User: The target is dCMP deaminase from unclassified Caudoviricetes: MNNLTKWDRFGLTSAALWASMSKDPSTKVGAYIADWRHRPVSGGYNGFPRGVEDFQHRLDDRAEKYPRTIHAELNAILNARGEIPQFSTLYVHGLPCCGPCCGAAIQAGLSRIVMAYPKNERAFVWNAEHGEVVRSMCAESGVILQSVELV

The starting minibinder is: LSGYNLSDDDQLDEYAQMAIDAIKNGEDPSAFVRDLSDADKVRLVTRFNQKAAAQQGDNPDLTPEFQHEATQRMLELKYGGERRR

A model of the two together, with the target as the first chain:
Amino acid sequence: MNNLTKWDRFGLTSAALWASMSKDPSTKVGAYIADWRHRPVSGGYNGFPRGVEDFQHRLDDRAEKYPRTIHAELNAILNARGEIPQFSTLYVHGLPCCGPCCGAAIQAGLSRIVMAYPKNERAFVWNAEHGEVVRSMCAESGVILQSVELV
Amino acid sequence: LSGYNLSDDDQLDEYAQMAIDAIKNGEDPSAFVRDLSDADKVRLVTRFNQKAAAQQGDNPDLTPEFQHEATQRMLELKYGGERRR
């Protein structure tokens, strides 16, 4: 059972606000990074890169959408000005962190990942594809990994 | 605490394990970092959490919540604010 601090609730709520900016018709994912003193570092949401057109036919077709979509976590890391401070936390809302984004977070020097997502079919597929890789990389690197159920 | 060289991997491993055991038994986490350089704090926190995660199967009390609380205390953070008025 996860005991969330008020600051972790704030961080996940902030990630949820970032998710609301996503144009993805199926899954809106948001990310928020805070330092160890809880100051905001950055945020992001899943979407196409800057300047890439959000044509509806691309958003409605997974074959067009997936290759163009930058994940919320990666956007949050890329949106940070300069180096991410030591002991920063990445908050994710909507889906669990995929393997490549977890790797990017580790490489960016994040110390903790808190992921909030509903326990639905998408989360089940994610766990089959990425769950063990994400858990093992976090354990081996010393990055604290926490999951929170959205109800 | 004196006498440890946390740039030496074996001594870091030993010190991190000592910190896990002590903090599990209720000792103040900040005591383990009080005199450490910033670089050594990073080394300790990283190894602490690596070891705690690896041992969680045999010791279910070494949860991510334990790791986070210990890390915050080692950084001497004051969440919810014991701030001077």
């Amino acid at each position: 059972m996860n005991n969330l601090t008020k600051w972790d609730r704030f961080g996940l709520t902030s990630a949820a606000l970032w998710a609301s900016m996503s144009k993805d018709p199926s899954t809106k994912v948001g990310a928020y990074i805070a330092d160890w003193r809880h100051r905001p570092v950055s945020g992001g949401y899943n979407g196409f890169p800057r300047g890439v057109e959000d044509f509806q036919h691309r958003l409605d077709d997974r074959a067009e959408k997936y290759p163009r979509t930058i994940h919320a976590e990666l956007n949050a890391i890329l949106n940070a000005r300069g180096e991410i401070p030591q002991f920063s936390t990445l908050y994710v809302h909507g889906l669990p962190c995929c393997g490549p984004c977890c790797g990017a977070a580790i490489q960016a020097g994040l110390s903790r990942i808190v992921m909030a997502y509903p326990k639905n079919e998408r989360a089940f597929v994610w766990n089959a594809e990425h769950g063990e890789v994400v858990r093992s990389m976090c354990a081996e690197s010393g990055v604290i990994l926490q999951s929170v159920e959205l109800v | 605490l004196s006498g440890y060289n946390l740039s030496d991997d074996d001594q870091l491993d030993e010190y991190a394990q000592m910190a896990i055991d002590a903090i599990k038994n209720g000792e103040d986490p900040s005591a383990f970092v009080r005199d450490l350089s910033d670089a050594d704090k990073v080394r300790l926190v990283t190894r602490f959490n690596q070891k705690a995660a690896a041992q969680q199967g045999d010791n279910p009390d070494l949860t991510p919540e334990f790791q986070h609380e210990a890390t915050q205390r080692m950084l001497e953070l004051k969440y919810g604010g014991e701030r001077r008025r």

All structures and binding effects here come from computation rather than measurement.

Will the target be bound less tightly with leucine in place of the binder's Ala53, isoleucine in place of Pro64 and leucine in place of Glu65?

Advisor: Yes, far less tightly, by prediction, so the starting design remains the reference. Originally, Ala53 rests against target Ala139, while Pro64 touches target Gln146 and Glu65 hydrogen-bonds to it. Leucine's side chain cannot form that bond, but the candidate cannot be placed reliably on the target, so the cause is uncertain.

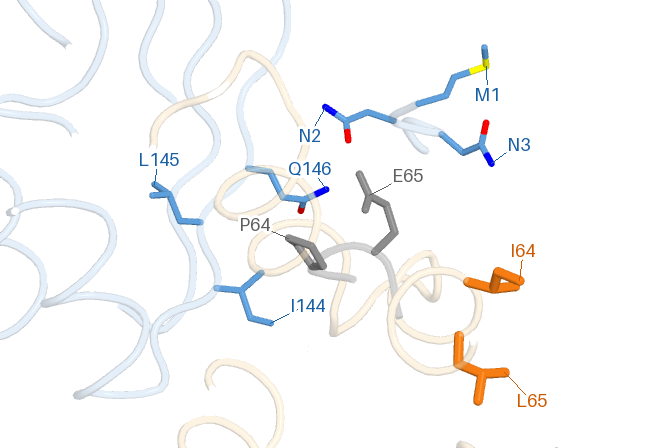
Binder Leu65 and Ile64 are overlaid on the reference pose near target Gln146, with old side chains gray, new ones orange and target residues blue. Each close-up shows one of several predicted models, with close polar atoms joined by dashes; the text goes by what most predictions agree on, which may be fewer bonds.

User: What's the binding outcome of arginine in place of Leu75 and methionine in place of Leu77?

Advisor: A large predicted reduction. Both binder leucines lie against target Trp36, and Leu75 also meets target Phe87. The new contacts are unclear, though a charged arginine may be a poor substitute for leucine on this hydrophobic patch.

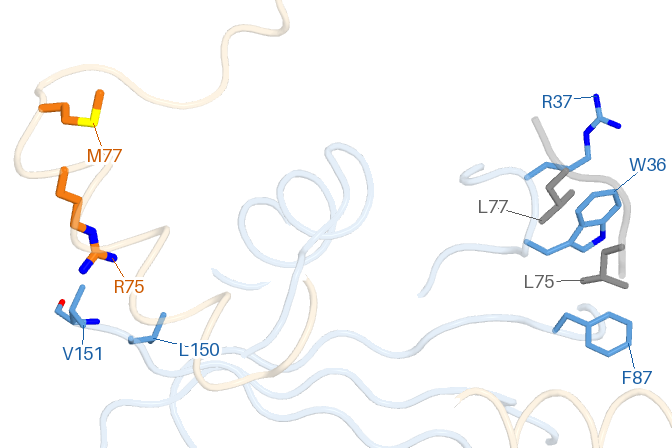
Binder Arg75 and Met77 are overlaid on the reference pose near target Trp36 and Phe87.

User: With aspartate in place of His68 and proline in place of Leu75, would the complex be more or less stable?

Advisor: Much less stable in the model, with no dependable binding arrangement. In the reference, His68 touches and hydrogen-bonds to target Arg112. Aspartate offers a complementary charge but may lack the reach. Proline could meanwhile distort the binder's third helix where it meets target Trp36 and Phe87.

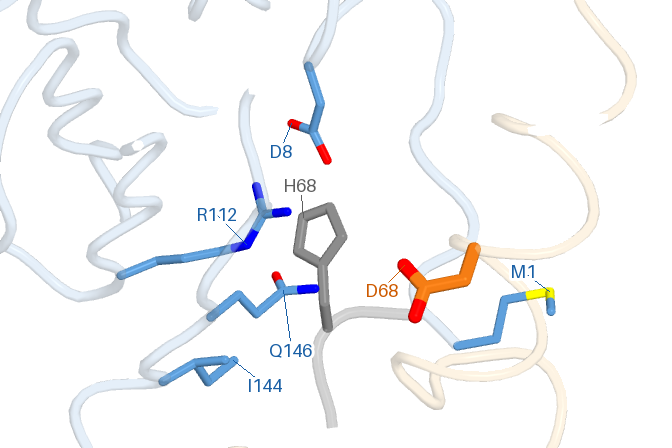
Binder Asp68 is overlaid on the reference pose near target Asp8 and Arg112.

User: Is this binder improved by serine in place of Gln50 and tryptophan in place of Leu75?

Advisor: It appears not; predicted binding worsens. Gln50, in the second helix, hydrogen-bonds to the backbone of target Glu140 and touches target Ser141. Serine bonds to the target backbone at Ala139 and Glu140 but gives up Ser141. Tryptophan keeps leucine's partners, target Trp36 and Phe87, and binder Thr71 now reaches Phe87 too. With so much retained, the contacts do not readily explain the decline.

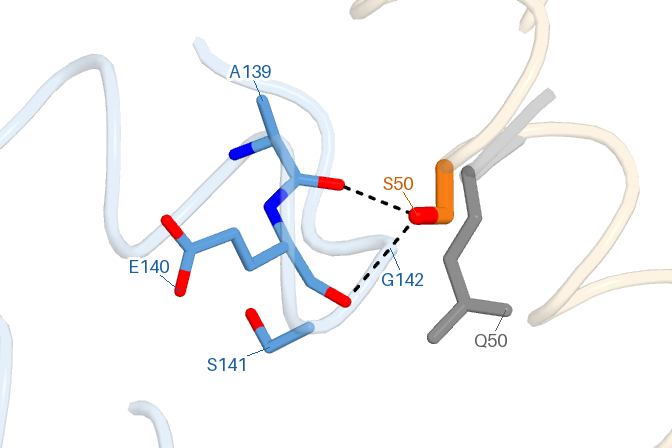
Serine in place of binder Gln50 appears beside target Ala139, Glu140 and Ser141.

User: Do tyrosine in place of Lys41, glutamine in place of Val42 and lysine in place of Leu75 help or hurt?

Advisor: They hurt predicted binding badly. In the reference, Val42 and Leu75 sit against target Phe87, which Lys41 only grazes. The candidate's placement is unresolved, but making two hydrophobic contacts polar or charged plausibly leaves that ring poorly covered.

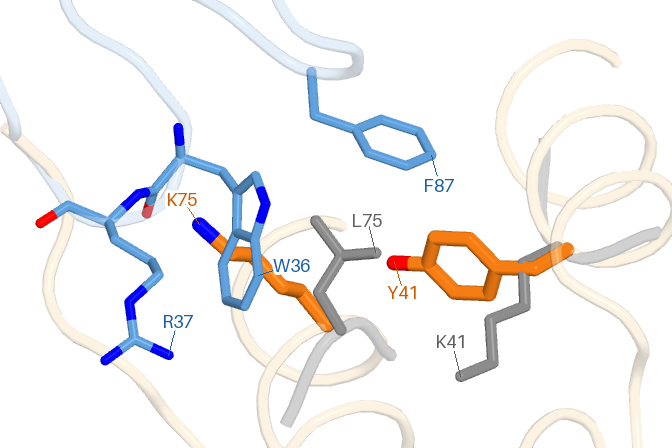
Binder Lys75 and Tyr41 are overlaid on the reference pose near target Trp36 and Phe87.

User: Would a candidate with phenylalanine in place of both Val42 and His68 bind better or worse than the reference?

Advisor: Worse, as computed. Phe42 keeps target Phe87 and adds Gln86. Phe68 touches target Arg112 and Ile144 but lacks histidine's hydrogen bond. Elsewhere, binder Tyr79 gains contact with target Trp36 while binder Leu75 loses it. The lost interactions may outweigh the added ones, though neither mutation is seen alone.

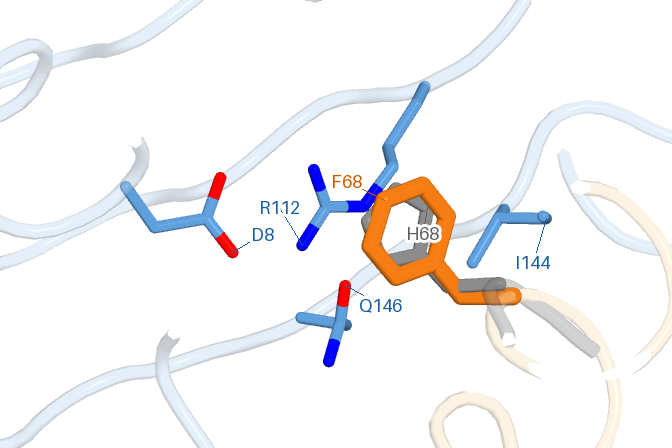
Phenylalanine in place of binder His68 appears beside target Arg112 and Ile144.

User: Will the target be bound less tightly with histidine in place of Asn49 and proline in place of Leu75?

Advisor: Yes, binding is expected to be far weaker, and no clear arrangement emerges. Asn49 fits against target Gly142 and Ile144, where a ring might be too bulky. Proline, lacking a backbone amide hydrogen, could also disrupt the third helix.

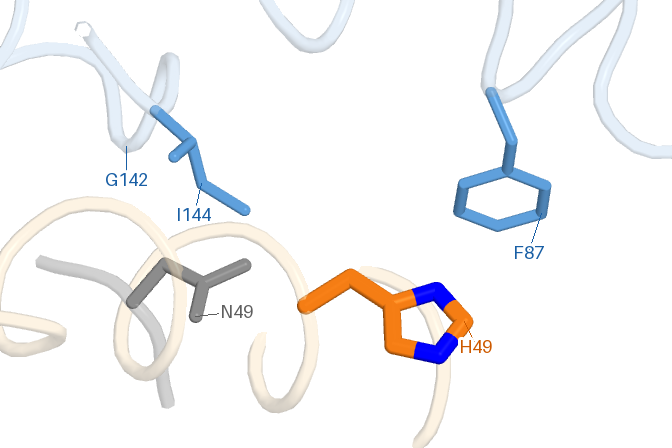
Binder His49 is overlaid on the reference pose near target Gly142 and Ile144.

User: What's the binding outcome of tyrosine in place of Val42 and alanine in place of Gln67?

Advisor: A steep computed reduction, with no trustworthy picture of the new contacts. Tyrosine may crowd the spot where Val42 meets target Phe87, while alanine removes most of the side chain that Gln67 lays against target Ile144.

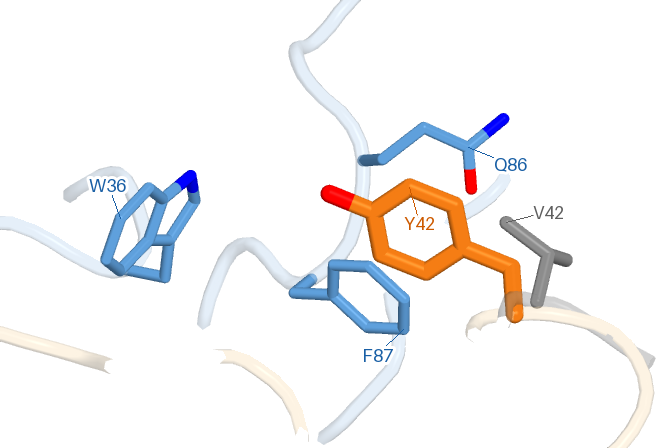
Binder Tyr42 is overlaid on the reference pose near target Gln86 and Phe87.

User: If the binder had isoleucine in place of Pro64 and tyrosine in place of Glu65, would the complex be more or less stable?

Advisor: Far less stable, the prediction says. Both original residues meet target Gln146, Glu65 through a hydrogen bond. Proline and glutamate also suit the start of a helix, so replacing them may cost local structure as well as contact. The new geometry is too uncertain to confirm this.

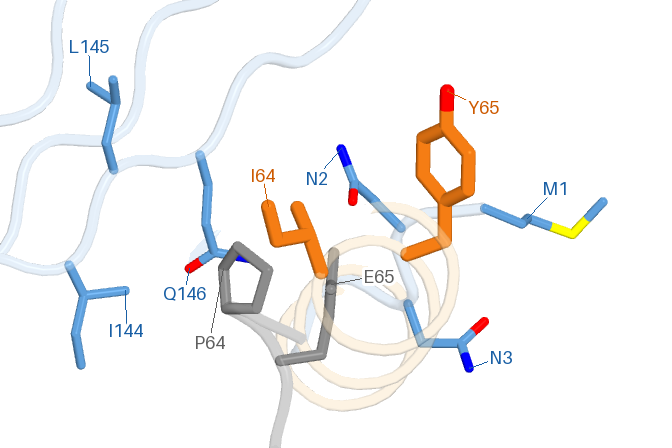
Binder Ile64 and Tyr65 are overlaid on the reference pose near target Leu145 and Gln146.

User: Is the binder improved by tryptophan in place of Val42, leucine in place of Pro64 and phenylalanine in place of Gln67?

Advisor: It appears not; modelled binding worsens sharply. These positions contact target Phe87, Gln146 and Ile144, respectively. Each replacement is larger and could hold the helices away from the target, although there is no reliable complex to inspect.

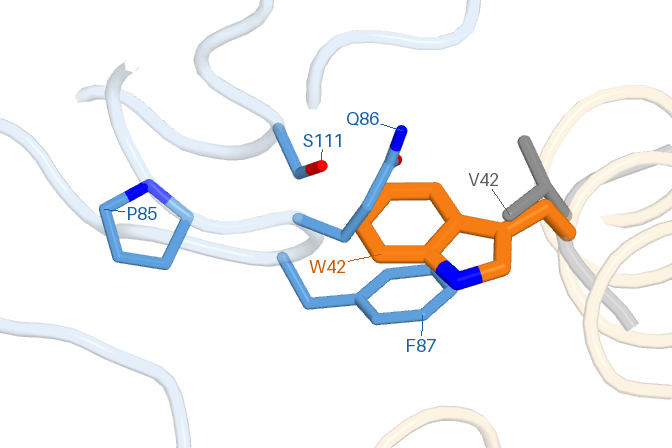
Binder Trp42 is overlaid on the reference pose near target Gln86 and Phe87.

User: Do valine in place of Ala22, methionine in place of Gln72 and glutamine in place of Glu82 help or hurt?

Advisor: They help predicted binding, and this candidate becomes the reference. Gln72, in the third helix, only brushes target Trp36, whereas methionine settles against it, as does binder Tyr79. A flexible, nonpolar side chain suits an indole ring, which may explain the gain. Positions 22, in the first helix, and 82, in a loop, make no lasting target contact before or after, but could contribute indirectly.

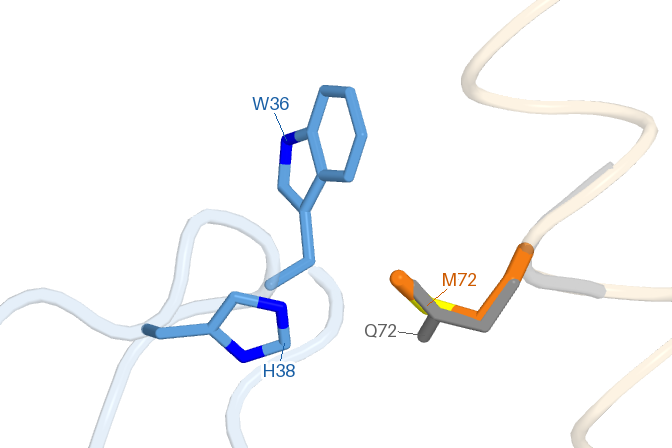
Methionine in place of binder Gln72 appears beside target Trp36 and His38.

User: Would a candidate with glutamate in place of Val45 and aspartate in place of Glu76 bind better or worse than this reference?

Advisor: Far worse, by prediction, with its position on the target undefined. Val45 lies against target Phe87, where burying a negative charge is probably costly. Glu76 only skims target Trp36, but aspartate is shorter and less favorable in helices, so it may share the blame.

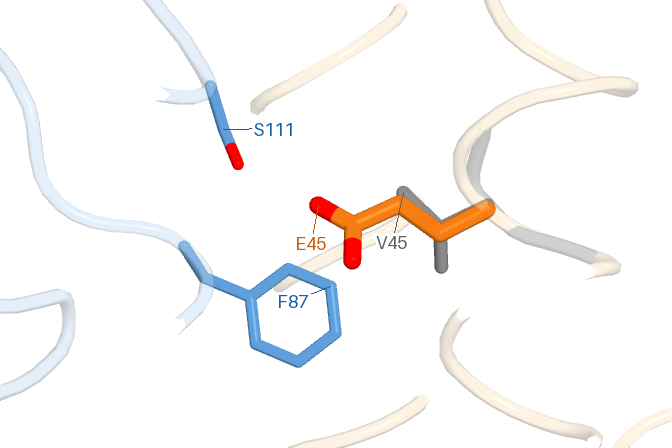
Binder Glu45 is overlaid on the reference pose near target Phe87 and Ser111.

User: Will the target be bound less tightly with threonine in place of Lys41 and phenylalanine in place of Leu62?

Advisor: No, far more tightly in the model, and both mutations join the reference. Thr41, in the second helix, only grazes target Phe87, as lysine does. Loop position 62 has no persistent target contact with either side chain. The contacts do not explain the gain; an effect on the binder's own fold is one possibility.

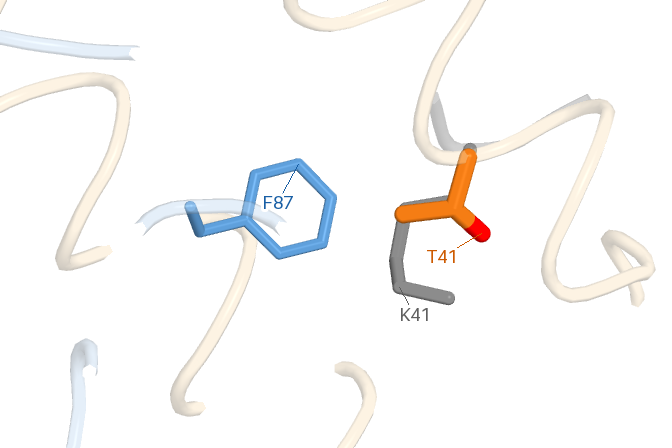
Threonine in place of binder Lys41 appears beside target Phe87.

User: What's the binding outcome of histidine in place of Asn49, aspartate in place of His68 and phenylalanine in place of Tyr79?

Advisor: A large predicted reduction, leaving the new contacts unknown. The mutations may disturb Asn49's fit against target Gly142 and Ile144, and His68's hydrogen bond to target Arg112. Tyr79 touches target Trp36 and makes a backbone hydrogen bond to target Arg37, both of which phenylalanine could in principle preserve.

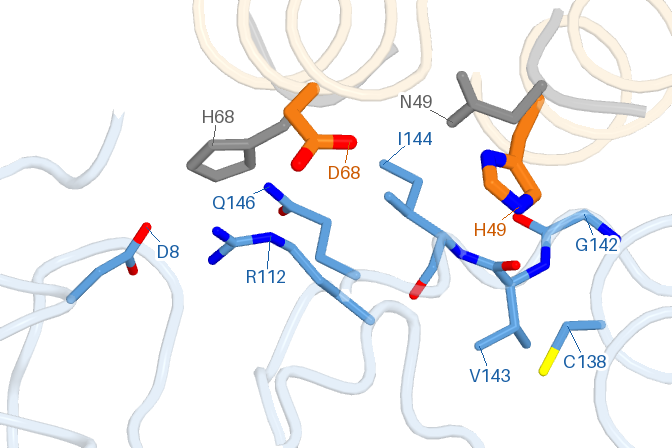
Binder Asp68 and His49 are overlaid on the reference pose near target Arg112, Gly142 and Ile144.

User: With aspartate in place of Asn49, asparagine in place of Gln67 and isoleucine in place of Met72, would the complex be more or less stable?

Advisor: Much less stable, as computed, and its geometry is doubtful. Asn49 and Gln67 both touch target Ile144, so adding charge to one and shortening the other may weaken that fit. Met72 only lightly contacts target Trp36 and His38 in the current reference, though branched isoleucine could still sit awkwardly there.

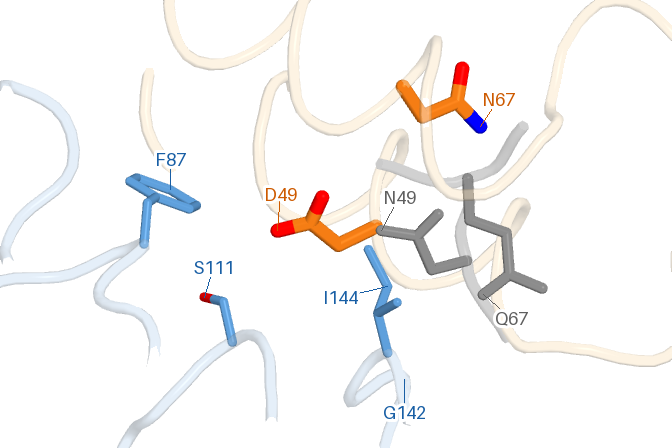
The binder's new Asp49 and Asn67 appear with target Gly142 and Ile144.

User: Is the binder improved by aspartate in place of Gly3, serine in place of Asp13 and tyrosine in place of Lys24?

Advisor: It appears not; predicted binding is about the same, so the reference stays. Position 3 is in a loop and the others are in the first helix. None engages the target consistently before or after, which fits the result.

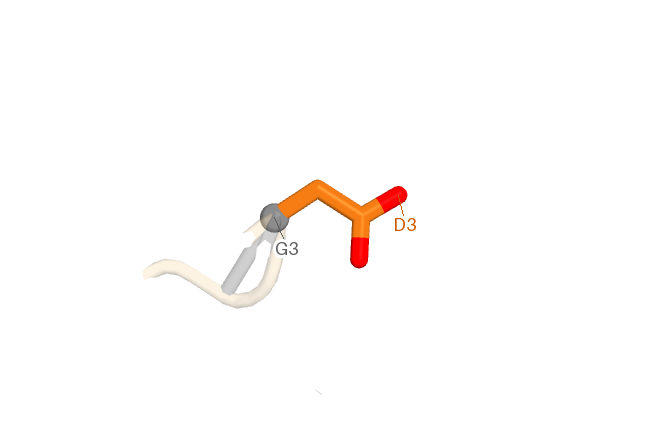
Aspartate in place of binder Gly3 is shown, with no target residue near enough to draw.

User: Do aspartate in place of Glu65, proline in place of Leu75 and phenylalanine in place of Tyr79 help or hurt?

Advisor: They hurt greatly in the prediction, which gives no dependable placement. Glu65 only brushes target Gln146 in this reference, and phenylalanine keeps the ring that Tyr79 sets against target Trp36. Proline is the likeliest culprit, removing leucine from target Trp36 and Phe87 while straining the helix, though it never appears alone.

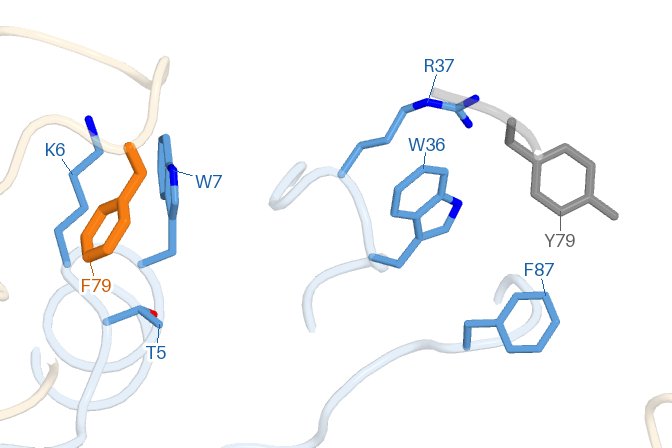
Binder Phe79 is overlaid on the reference pose near target Trp36 and Arg37.

User: Which design is best overall?

Advisor: The one carrying Val22, Thr41, Phe62, Met72 and Gln82. Its interface is modelled with confidence, and it is predicted to bind far better than the starting design: LSGYNLSDDDQLDEYAQMAIDVIKNGEDPSAFVRDLSDADTVRLVTRFNQKAAAQQGDNPDFTPEFQHEATMRMLELKYGGQRRR

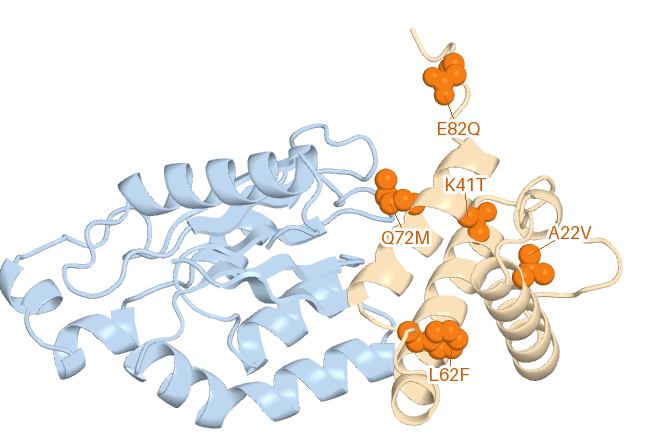
The final complex shows the target in pale blue and the binder in pale orange, with mutated side chains as orange spheres.

User: What does this target want from a binder?

Advisor: The predictions favor hydrophobic cover for target Trp36 and Phe87, supplied by the binder's second and third helices. Compact Val42 and Val45 meet Phe87, Leu75 spans both rings, and Glu76 and aromatic Tyr79 lie against Trp36, with Tyr79 adding a backbone hydrogen bond to target Arg37.

Alongside, they favor neutral polar side chains: binder Gln50 bonding to the backbone of target Glu140, His68 bonding to target Arg112, and Asn49 and Gln67 resting on target Ile144. Small Ala53 fits target Ala139, and Pro64 fits target Leu145 and Gln146.

They disfavor combinations that put charge at binder positions 45 or 75, proline at 75, aromatic bulk at 42 or larger residues at 64, although grouped mutations leave individual effects uncertain. Both predicted gains keep the main contact residues and change ones at the edge of the interface or away from it: Met72 with Val22 and Gln82, then Thr41 with Phe62.